# Designing a nanobody against nucleoid-associated protein H0U53_06880

The target is nucleoid-associated protein H0U53_06880 from Actinomycetota, or possibly one domain of it. The site lies mostly on helices near the two ends of the chain and is rich in methionine and alanine.

Target sequence: MQRMMKEAQKMAAEMAKAQEGLADIEVEGSAGGGAVKVVCSADLRILSITISPDAFDGPPDADDIEILGDTVTAAVNDALDKGRAEQEKAMGPIAGGMGGLGLPGT

Starting nanobody (VHH): EVQLLESGGGLVQPGGSLRLSCAASGFTFIDLLDYWVRQAPGKGPEWVSTIIVNTGSTYYADSVKGRFTISRDNSKNTLYLQMNSLRAEDTAVYYCAKFYRDYSGNPGVYRGQGTLVTVSS

Backbone model:
Amino acid sequence: MQRMMKEAQKMAAEMAKAQEGLADIEVEGSAGGGAVKVVCSADLRILSITISPDAFDGPPDADDIEILGDTVTAAVNDALDKGRAEQEKAMGPIAGGMGGLGLPGT
Amino acid sequence: EVQLLESGGGLVQPGGSLRLSCAASGFTFIDLLDYWVRQAPGKGPEWVSTIIVNTGSTYYADSVKGRFTISRDNSKNTLYLQMNSLRAEDTAVYYCAKFYRDYSGNPGVYRGQGTLVTVSS
């Protein structure tokens, strides 16, 4: 059991290093034909939201604001999906390979 | 201090089902992934299943794929292992574990005390 804990600690360090690198990877989501763009890090922190000033022809009414809210939601979710894809790229091989690690005599 | 509390083990007949639980308390750490490991009598530890916390992606050893399901309840800080179609070779002490990183960046693992699953006619 103590040797298994040592292997687990080494594995935890490898996972922590992989996750640490995710903060430096940025992805961009968008919606509304590019009217809303969202940048997030691969550790899923939203870094910026940019709304095009050309999204409206004139002063927006309540319906326009509701549509904008929906569009921002879509752009955020698009960015988060791409961030999760980056996480899976970085973490998936380590997680899926755990059967070959942490077992004595392998 | 963070503690992991396992439950749900016991004696079950071949073909039966059990659900293991692993409750975590006091976590102030960045949880990276959770997993189950088992150790049969006289054998070395065997990895069973993993879930990546942020993506929800799940992974299974070939020996349990299709029969076991790992899941989390984030609101209760609880990890689960649903075990179906149990076989005698599934007899083992099952341990839950969590890989984490503290806010200073130091990696670590917490492991429970284990819960015994016995599959016997």

Every structure and binding outcome here comes from prediction rather than measurement. Numbering is sequential along each chain, with no antibody scheme. Mutations are always in the binder, and each mutant is built from, and compared with, the running best.

## CDR3 and CDR1 along the N-terminal helix

Q: F99 in CDR3 touches target A8, M11, A12, M15 and M98. What happens to predicted binding if we go with F99L?

A: It improves greatly, and F99L is carried forward. Leucine keeps target A8, M11 and A12. Elsewhere, binder V37 gains target M4, N54 gains target M91 and R101 forms a salt bridge with target E20, while P45 loses target P104. A smaller side chain may let the helix settle closer.

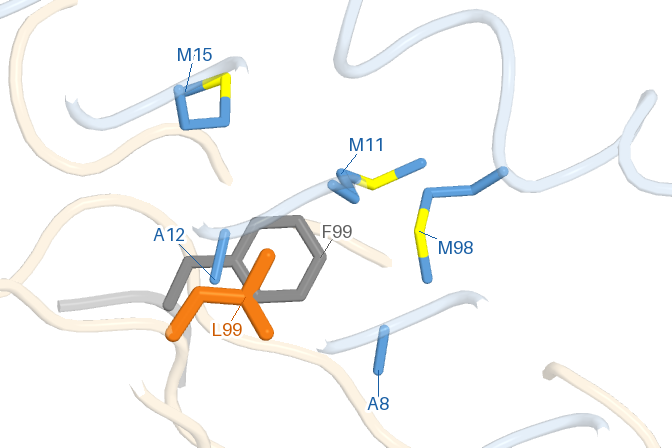
F99L beside target A8, M11, A12, M15 and M98, with the old side chain gray, the new one orange and target residues blue. In every panel, a dashed line is a polar contact in that particular model; only those that persist from model to model count as bonds in the text.

Q: L32 in CDR1 rests against target M15, A16 and Q19. Does predicted binding survive L32Y intact?

A: No, it weakens sharply, and no reliable complex emerges. Tyrosine may be too bulky here.

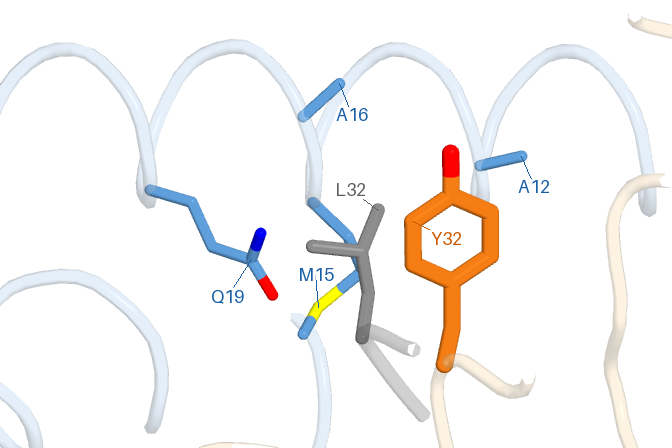
L32Y beside target A12, M15, A16 and Q19.

Q: Binder Y35 touches target M98, I52 and N54 share target M91, and R101 pairs with target E20. Is Y35T/I52V/N54D/R101K predicted to improve on the running best?

A: No, it is a large step backward. The binder's placement becomes uncertain, and no single mutation can be blamed.

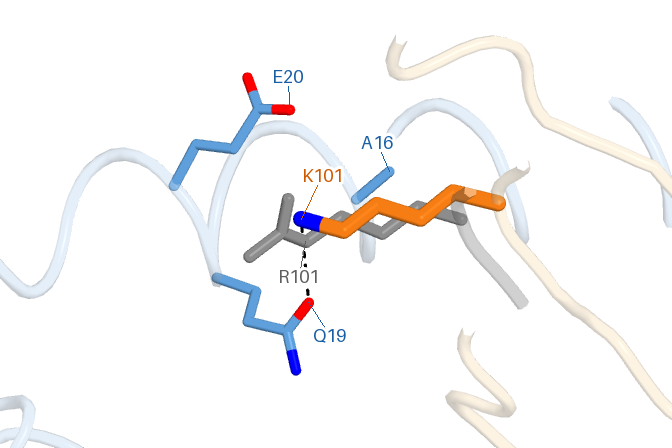
R101K beside target A16, Q19 and E20.

## Around the rim of the site

Q: S57 in CDR2 hydrogen-bonds to target E88. What happens to binding with S57F?

A: It is predicted to get much weaker, with no dependable pose. Phenylalanine cannot make that bond and probably crowds the glutamate.

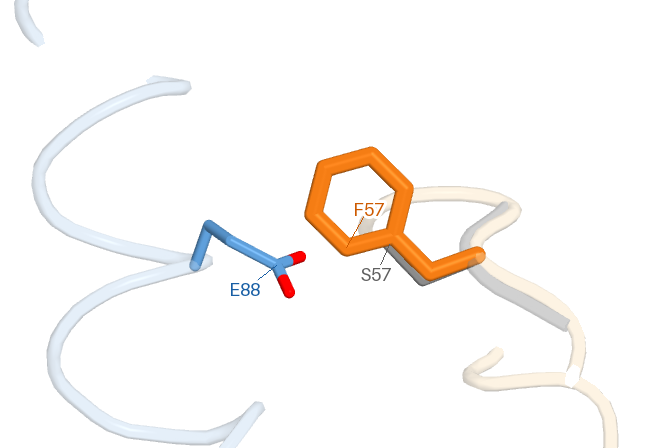
S57F, overlaid on the earlier pose, beside target E88.

Q: I30 in CDR1 only grazes target Q19. Does modelled binding survive I30S intact?

A: No, it weakens. Serine makes no steady contact, and binder L33 loses target A95, although L32 gains target A12. Isoleucine may help position the loop.

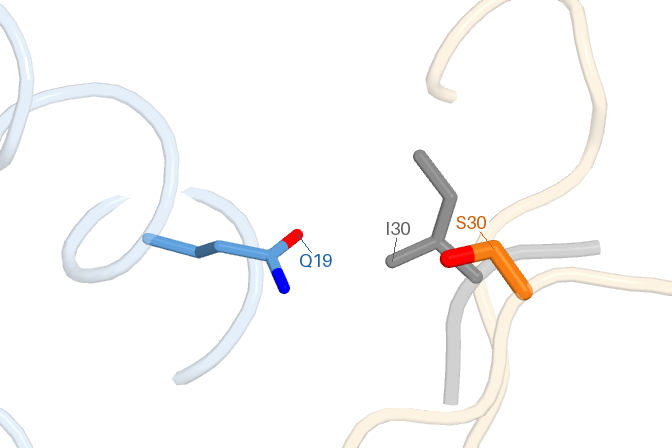
I30S beside target Q19.

Q: Binder L32 and R101 both contact target A16 and Q19. In CDR3, G105 skims target A16 and E20, and G108 skims target Q9 and A12. Is L32Q/R101L/G105Y/G108T a predicted improvement?

A: No, it is a major setback, without a trustworthy pose. Lost hydrophobic packing or lost glycine flexibility could contribute.

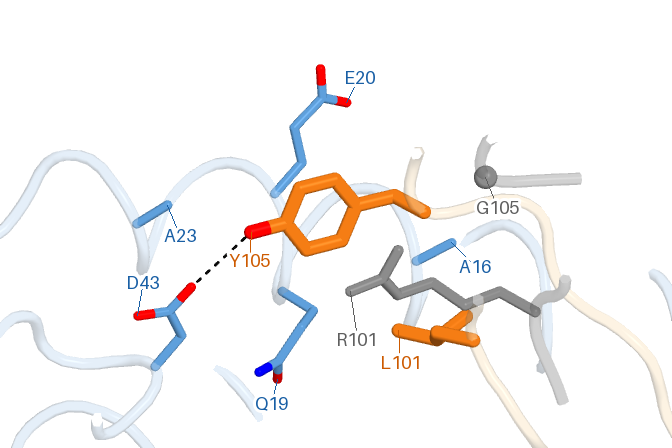
R101L and G105Y beside target A16, Q19, E20, A23 and D43.

## The base of CDR3 and the hydrophobic center

Q: A97, at the base of CDR3, has no steady target contact. What happens to predicted binding with A97Y?

A: It improves, and A97Y joins F99L in the running best. Tyrosine reaches target A8, apparently filling space that alanine leaves empty.

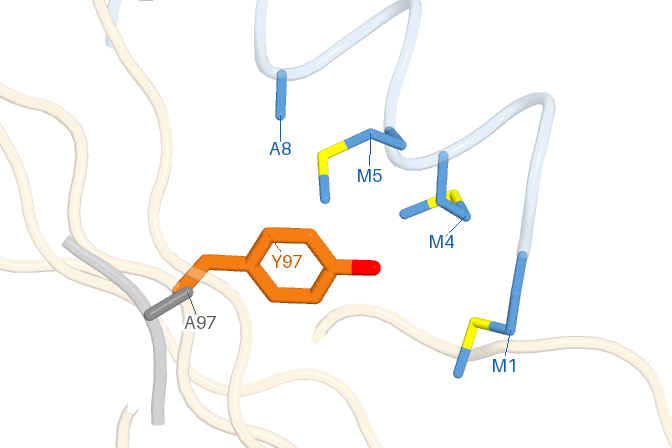
A97Y beside target M1, M4, M5 and A8.

Q: Binder I52 touches target M91 and A95, N54 and R101 hydrogen-bond to target Q19, and V109 meets target M5, A8 and Q9. Does binding survive I52R/N54S/R101L/V109I intact?

A: No, it is predicted to weaken greatly, leaving the complex ill-defined. Arginine's charge in a nonpolar patch is one possible cause.

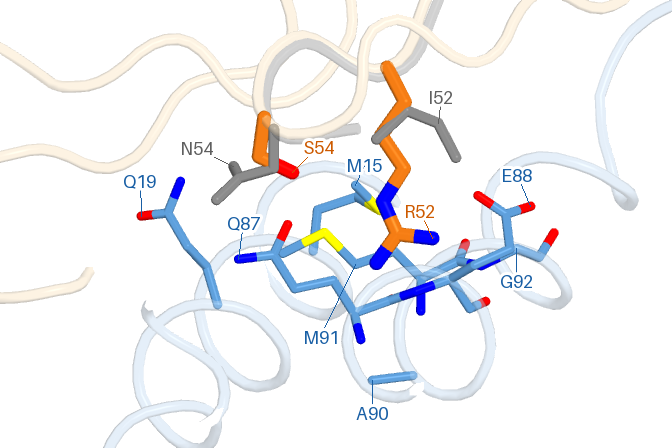
I52R and N54S, overlaid on the earlier pose, near target M15, Q19, Q87, E88 and M91.

Q: Binder Y35 touches target M98, I52 meets target M91 and A95, L99 lies against target M11 and A12, and R101 pairs with target E20. Is Y35M/I52R/L99Y/R101F expected to beat the running best?

A: No, it falls far behind, with no convincing pose. Returning a ring to position 99 may undo leucine's benefit, though I52R is also a suspect.

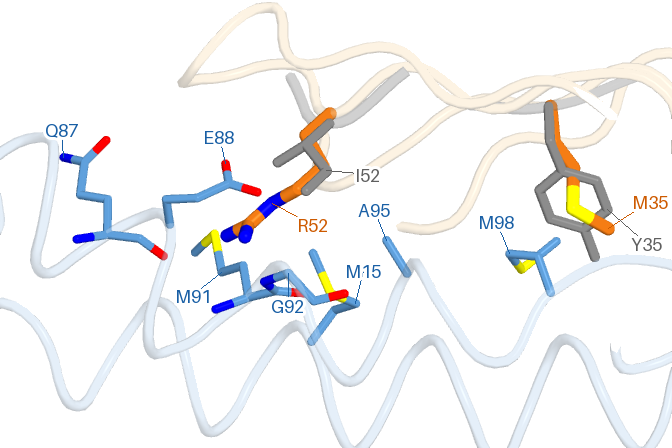
I52R and Y35M, overlaid on the earlier pose, near target M15, M91, A95 and M98.

Q: In CDR3, L99 and V109 line the target helix from M5 to A12, while G105 and G108 merely brush the target. What happens to predicted binding with L99I/G105L/G108P/V109I?

A: It gets much weaker, and new contacts cannot be assigned. Replacing both glycines, one with rigid proline, may distort the loop, but neither change is isolated.

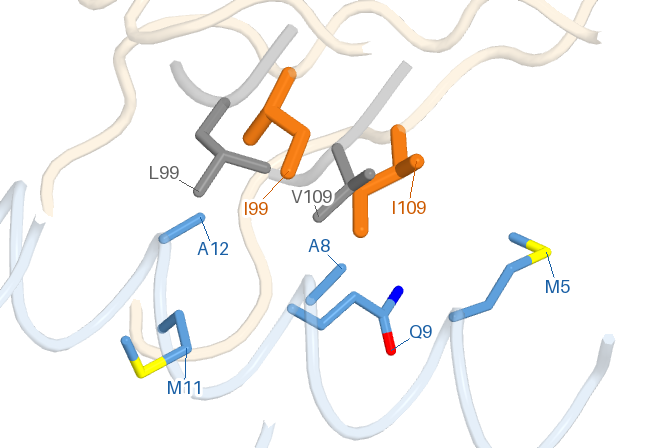
V109I and L99I beside target M5, A8, Q9, M11 and A12.

## CDR2 and the C-terminal helical stretch

Q: Binder T55 touches target Q87 and hydrogen-bonds to target E88. Does predicted binding survive T55R intact?

A: No, it weakens severely, with no reliable placement. Arginine could in principle pair with glutamate, but it may be too long for this spot.

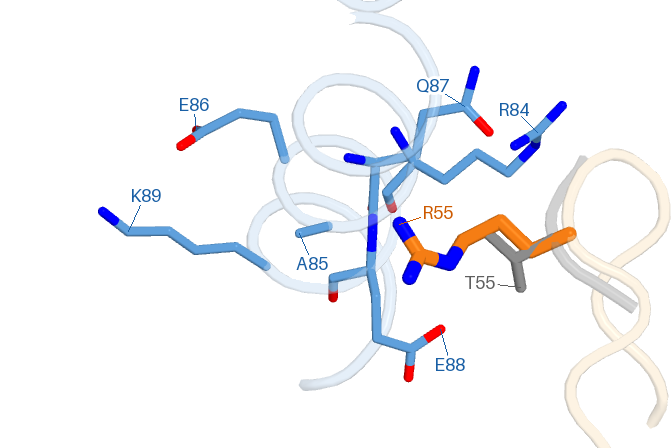
T55R, overlaid on the earlier pose, beside target R84 through K89.

Q: Binder Y59 hydrogen-bonds to target E88 and leans on target A95. Is Y59F predicted to be an improvement?

A: No, it is a large step backward, and the pose becomes uncertain. Only the hydroxyl is removed, which suggests that its hydrogen bond matters.

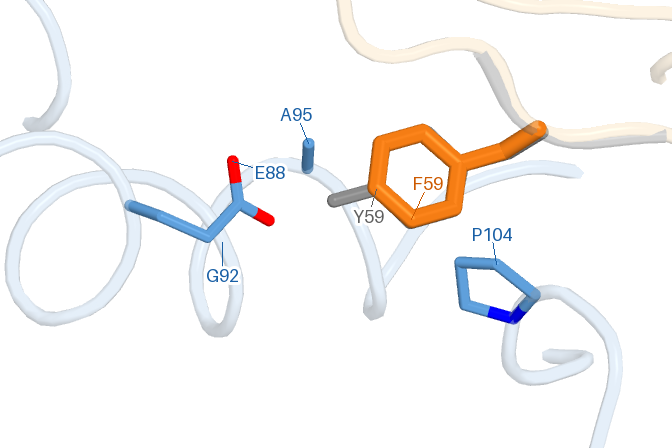
Y59F, overlaid on the earlier pose, beside target E88, G92, A95 and P104.

Q: Binder T50 touches target M98, T55 and Y59 bond to target E88, and L99 meets target M11 and A12. What happens to modelled binding with T50M/T55K/Y59V/L99W?

A: It drops steeply, leaving no credible complex. Losing the Y59 hydroxyl and enlarging positions 55 and 99 are all plausible causes.

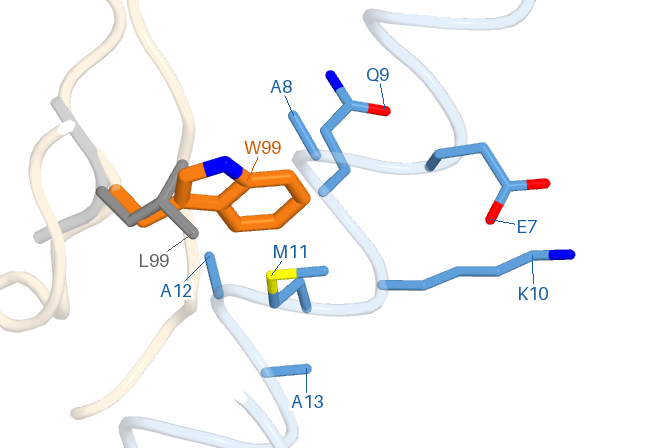
L99W, overlaid on the earlier pose, beside target E7 through A13.

## Contacts across the three loops

Q: Binder L32 touches target M15, A16 and Q19, T50 touches target M98, and L99 contacts target A12, which G108 grazes. Does predicted binding survive L32V/T50Y/L99H/G108E intact?

A: No, it weakens greatly, and the binder cannot be placed with confidence. Added bulk and polarity may suit this nonpolar surface poorly.

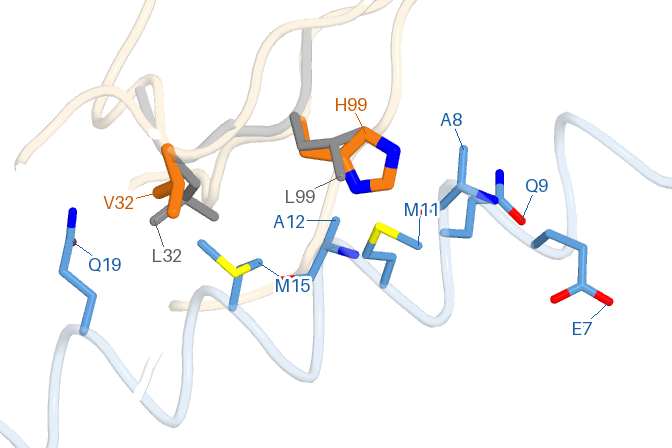
L32V and L99H, overlaid on the earlier pose, near target A8, M11, A12, M15 and Q19.

Q: Binder R101 touches target A16, hydrogen-bonds to target Q19 and forms a salt bridge with target E20. Is R101L alone a predicted improvement?

A: No, it is roughly equal, so R101 stays. Leucine keeps only target A16, which binder P107 now also touches. The salt bridge seems dispensable, so the earlier mutants containing R101L probably owe their losses to the accompanying mutations.

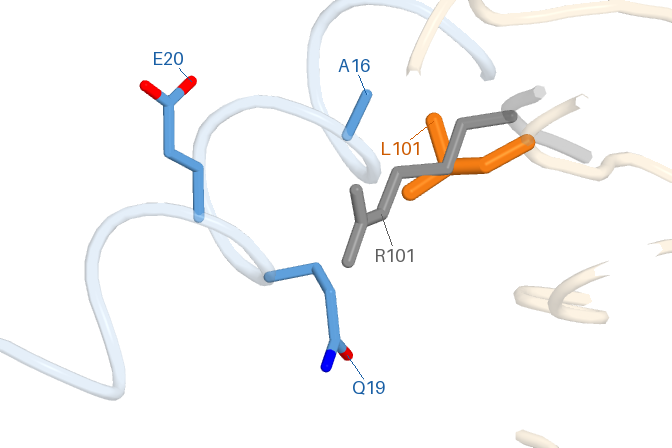
R101L beside target A16, Q19 and E20.

Q: Y35 in CDR1 rests on target M98. What happens to predicted binding with Y35I?

A: It is roughly unchanged, and Y35 stays. Isoleucine touches target L101 instead, binder W47 trades target M98 for L103, and binder Y97 gains target M4. These shifts may offset one another.

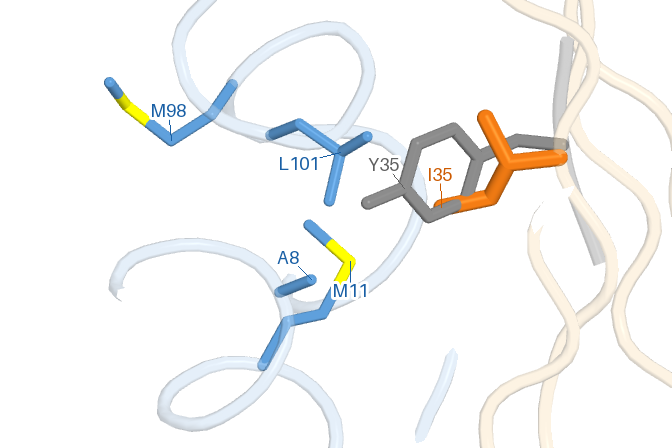
Y35I beside target A8, M11, M98 and L101.

Q: Binder T55 still contacts target Q87 and E88. Does computed binding survive T55H intact?

A: No, it weakens sharply, without a dependable pose. Together with T55R, this suggests that the position needs a compact side chain.

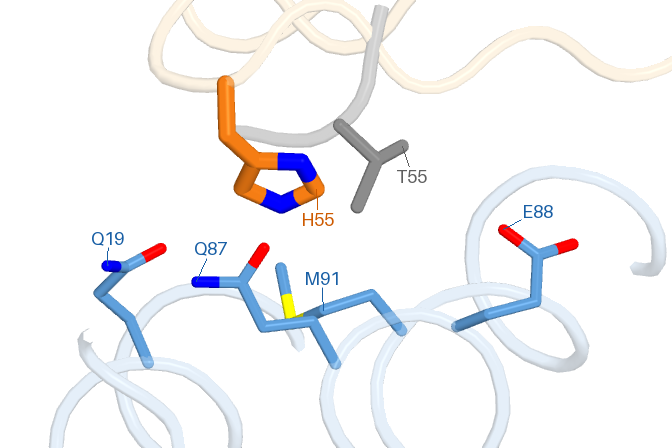
T55H beside target Q19, Q87, E88 and M91.

Q: Binder L33 touches target M15 and A95, I52 meets target M91 and A95, N54 contacts target Q19 and M91, and V109 meets target M5, A8 and Q9. Is L33M/I52V/N54Y/V109A predicted to improve on the running best?

A: Yes, it is an improvement, and all four mutations are kept. M33 adds target M11, V52 shifts to target M15, and A109 keeps target A8 and Q9. Y54 gives up asparagine's hydrogen bond to target Q19 but lies across target Q19, L22, Q87 and M91.

Elsewhere, binder Y35 gains target M11 and Y97 gains target M5, while L32 loses target Q19, R101 loses target A16 and T55 loses its bond to target E88. Broader packing across both helical stretches may explain the gain, but no single mutation can take the credit.

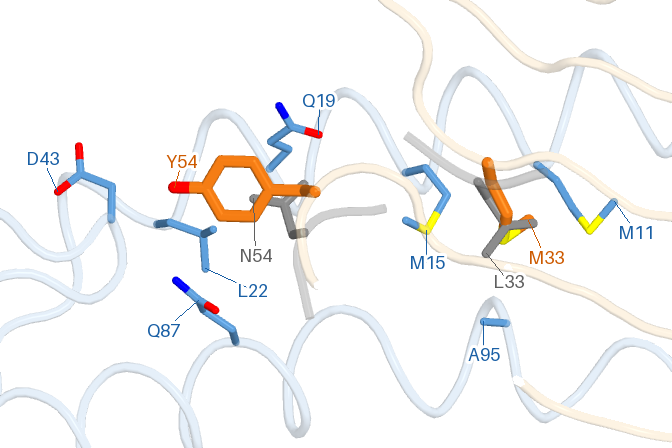
N54Y and L33M near target M11, M15, Q19, L22, Q87 and A95.

## The whole interface

The best design carries L33M/I52V/N54Y/A97Y/F99L/V109A. It is predicted to bind far better than the start, with moderate confidence in the modelled interface.

Final sequence: EVQLLESGGGLVQPGGSLRLSCAASGFTFIDLMDYWVRQAPGKGPEWVSTIVVYTGSTYYADSVKGRFTISRDNSKNTLYLQMNSLRAEDTAVYYCYKLYRDYSGNPGAYRGQGTLVTVSS

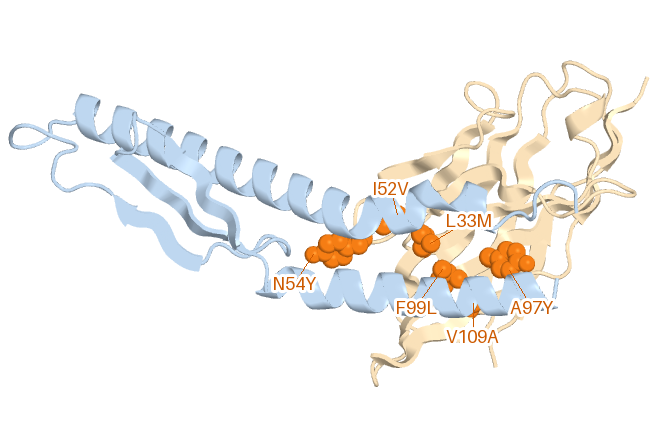
The final complex, with the target pale blue, the binder pale orange and side chains that differ from the start as orange spheres.

The predictions favor well-fitted hydrophobic packing. Along target A8 to A16, they prefer leucine to the aromatics tried at binder positions 32 and 99, and tyrosine to alanine at 97. Binder M33, V52, Y54 and A109 are favored as a group, while Y35, W47 and T50 cover target M98. Target E88 appears to be the main polar anchor, calling for the hydroxyls of binder S57 and Y59, with a compact T55 nearby. Binder positions 35 and 101 are more tolerant, accepting isoleucine and leucine respectively.

The predictions argue against bulky replacements at binder positions 32, 55 and 57, removing the Y59 hydroxyl, and swapping I30 for serine. Arginine at 52 and replacements for G105 and G108 also look risky, though they appear only alongside other mutations.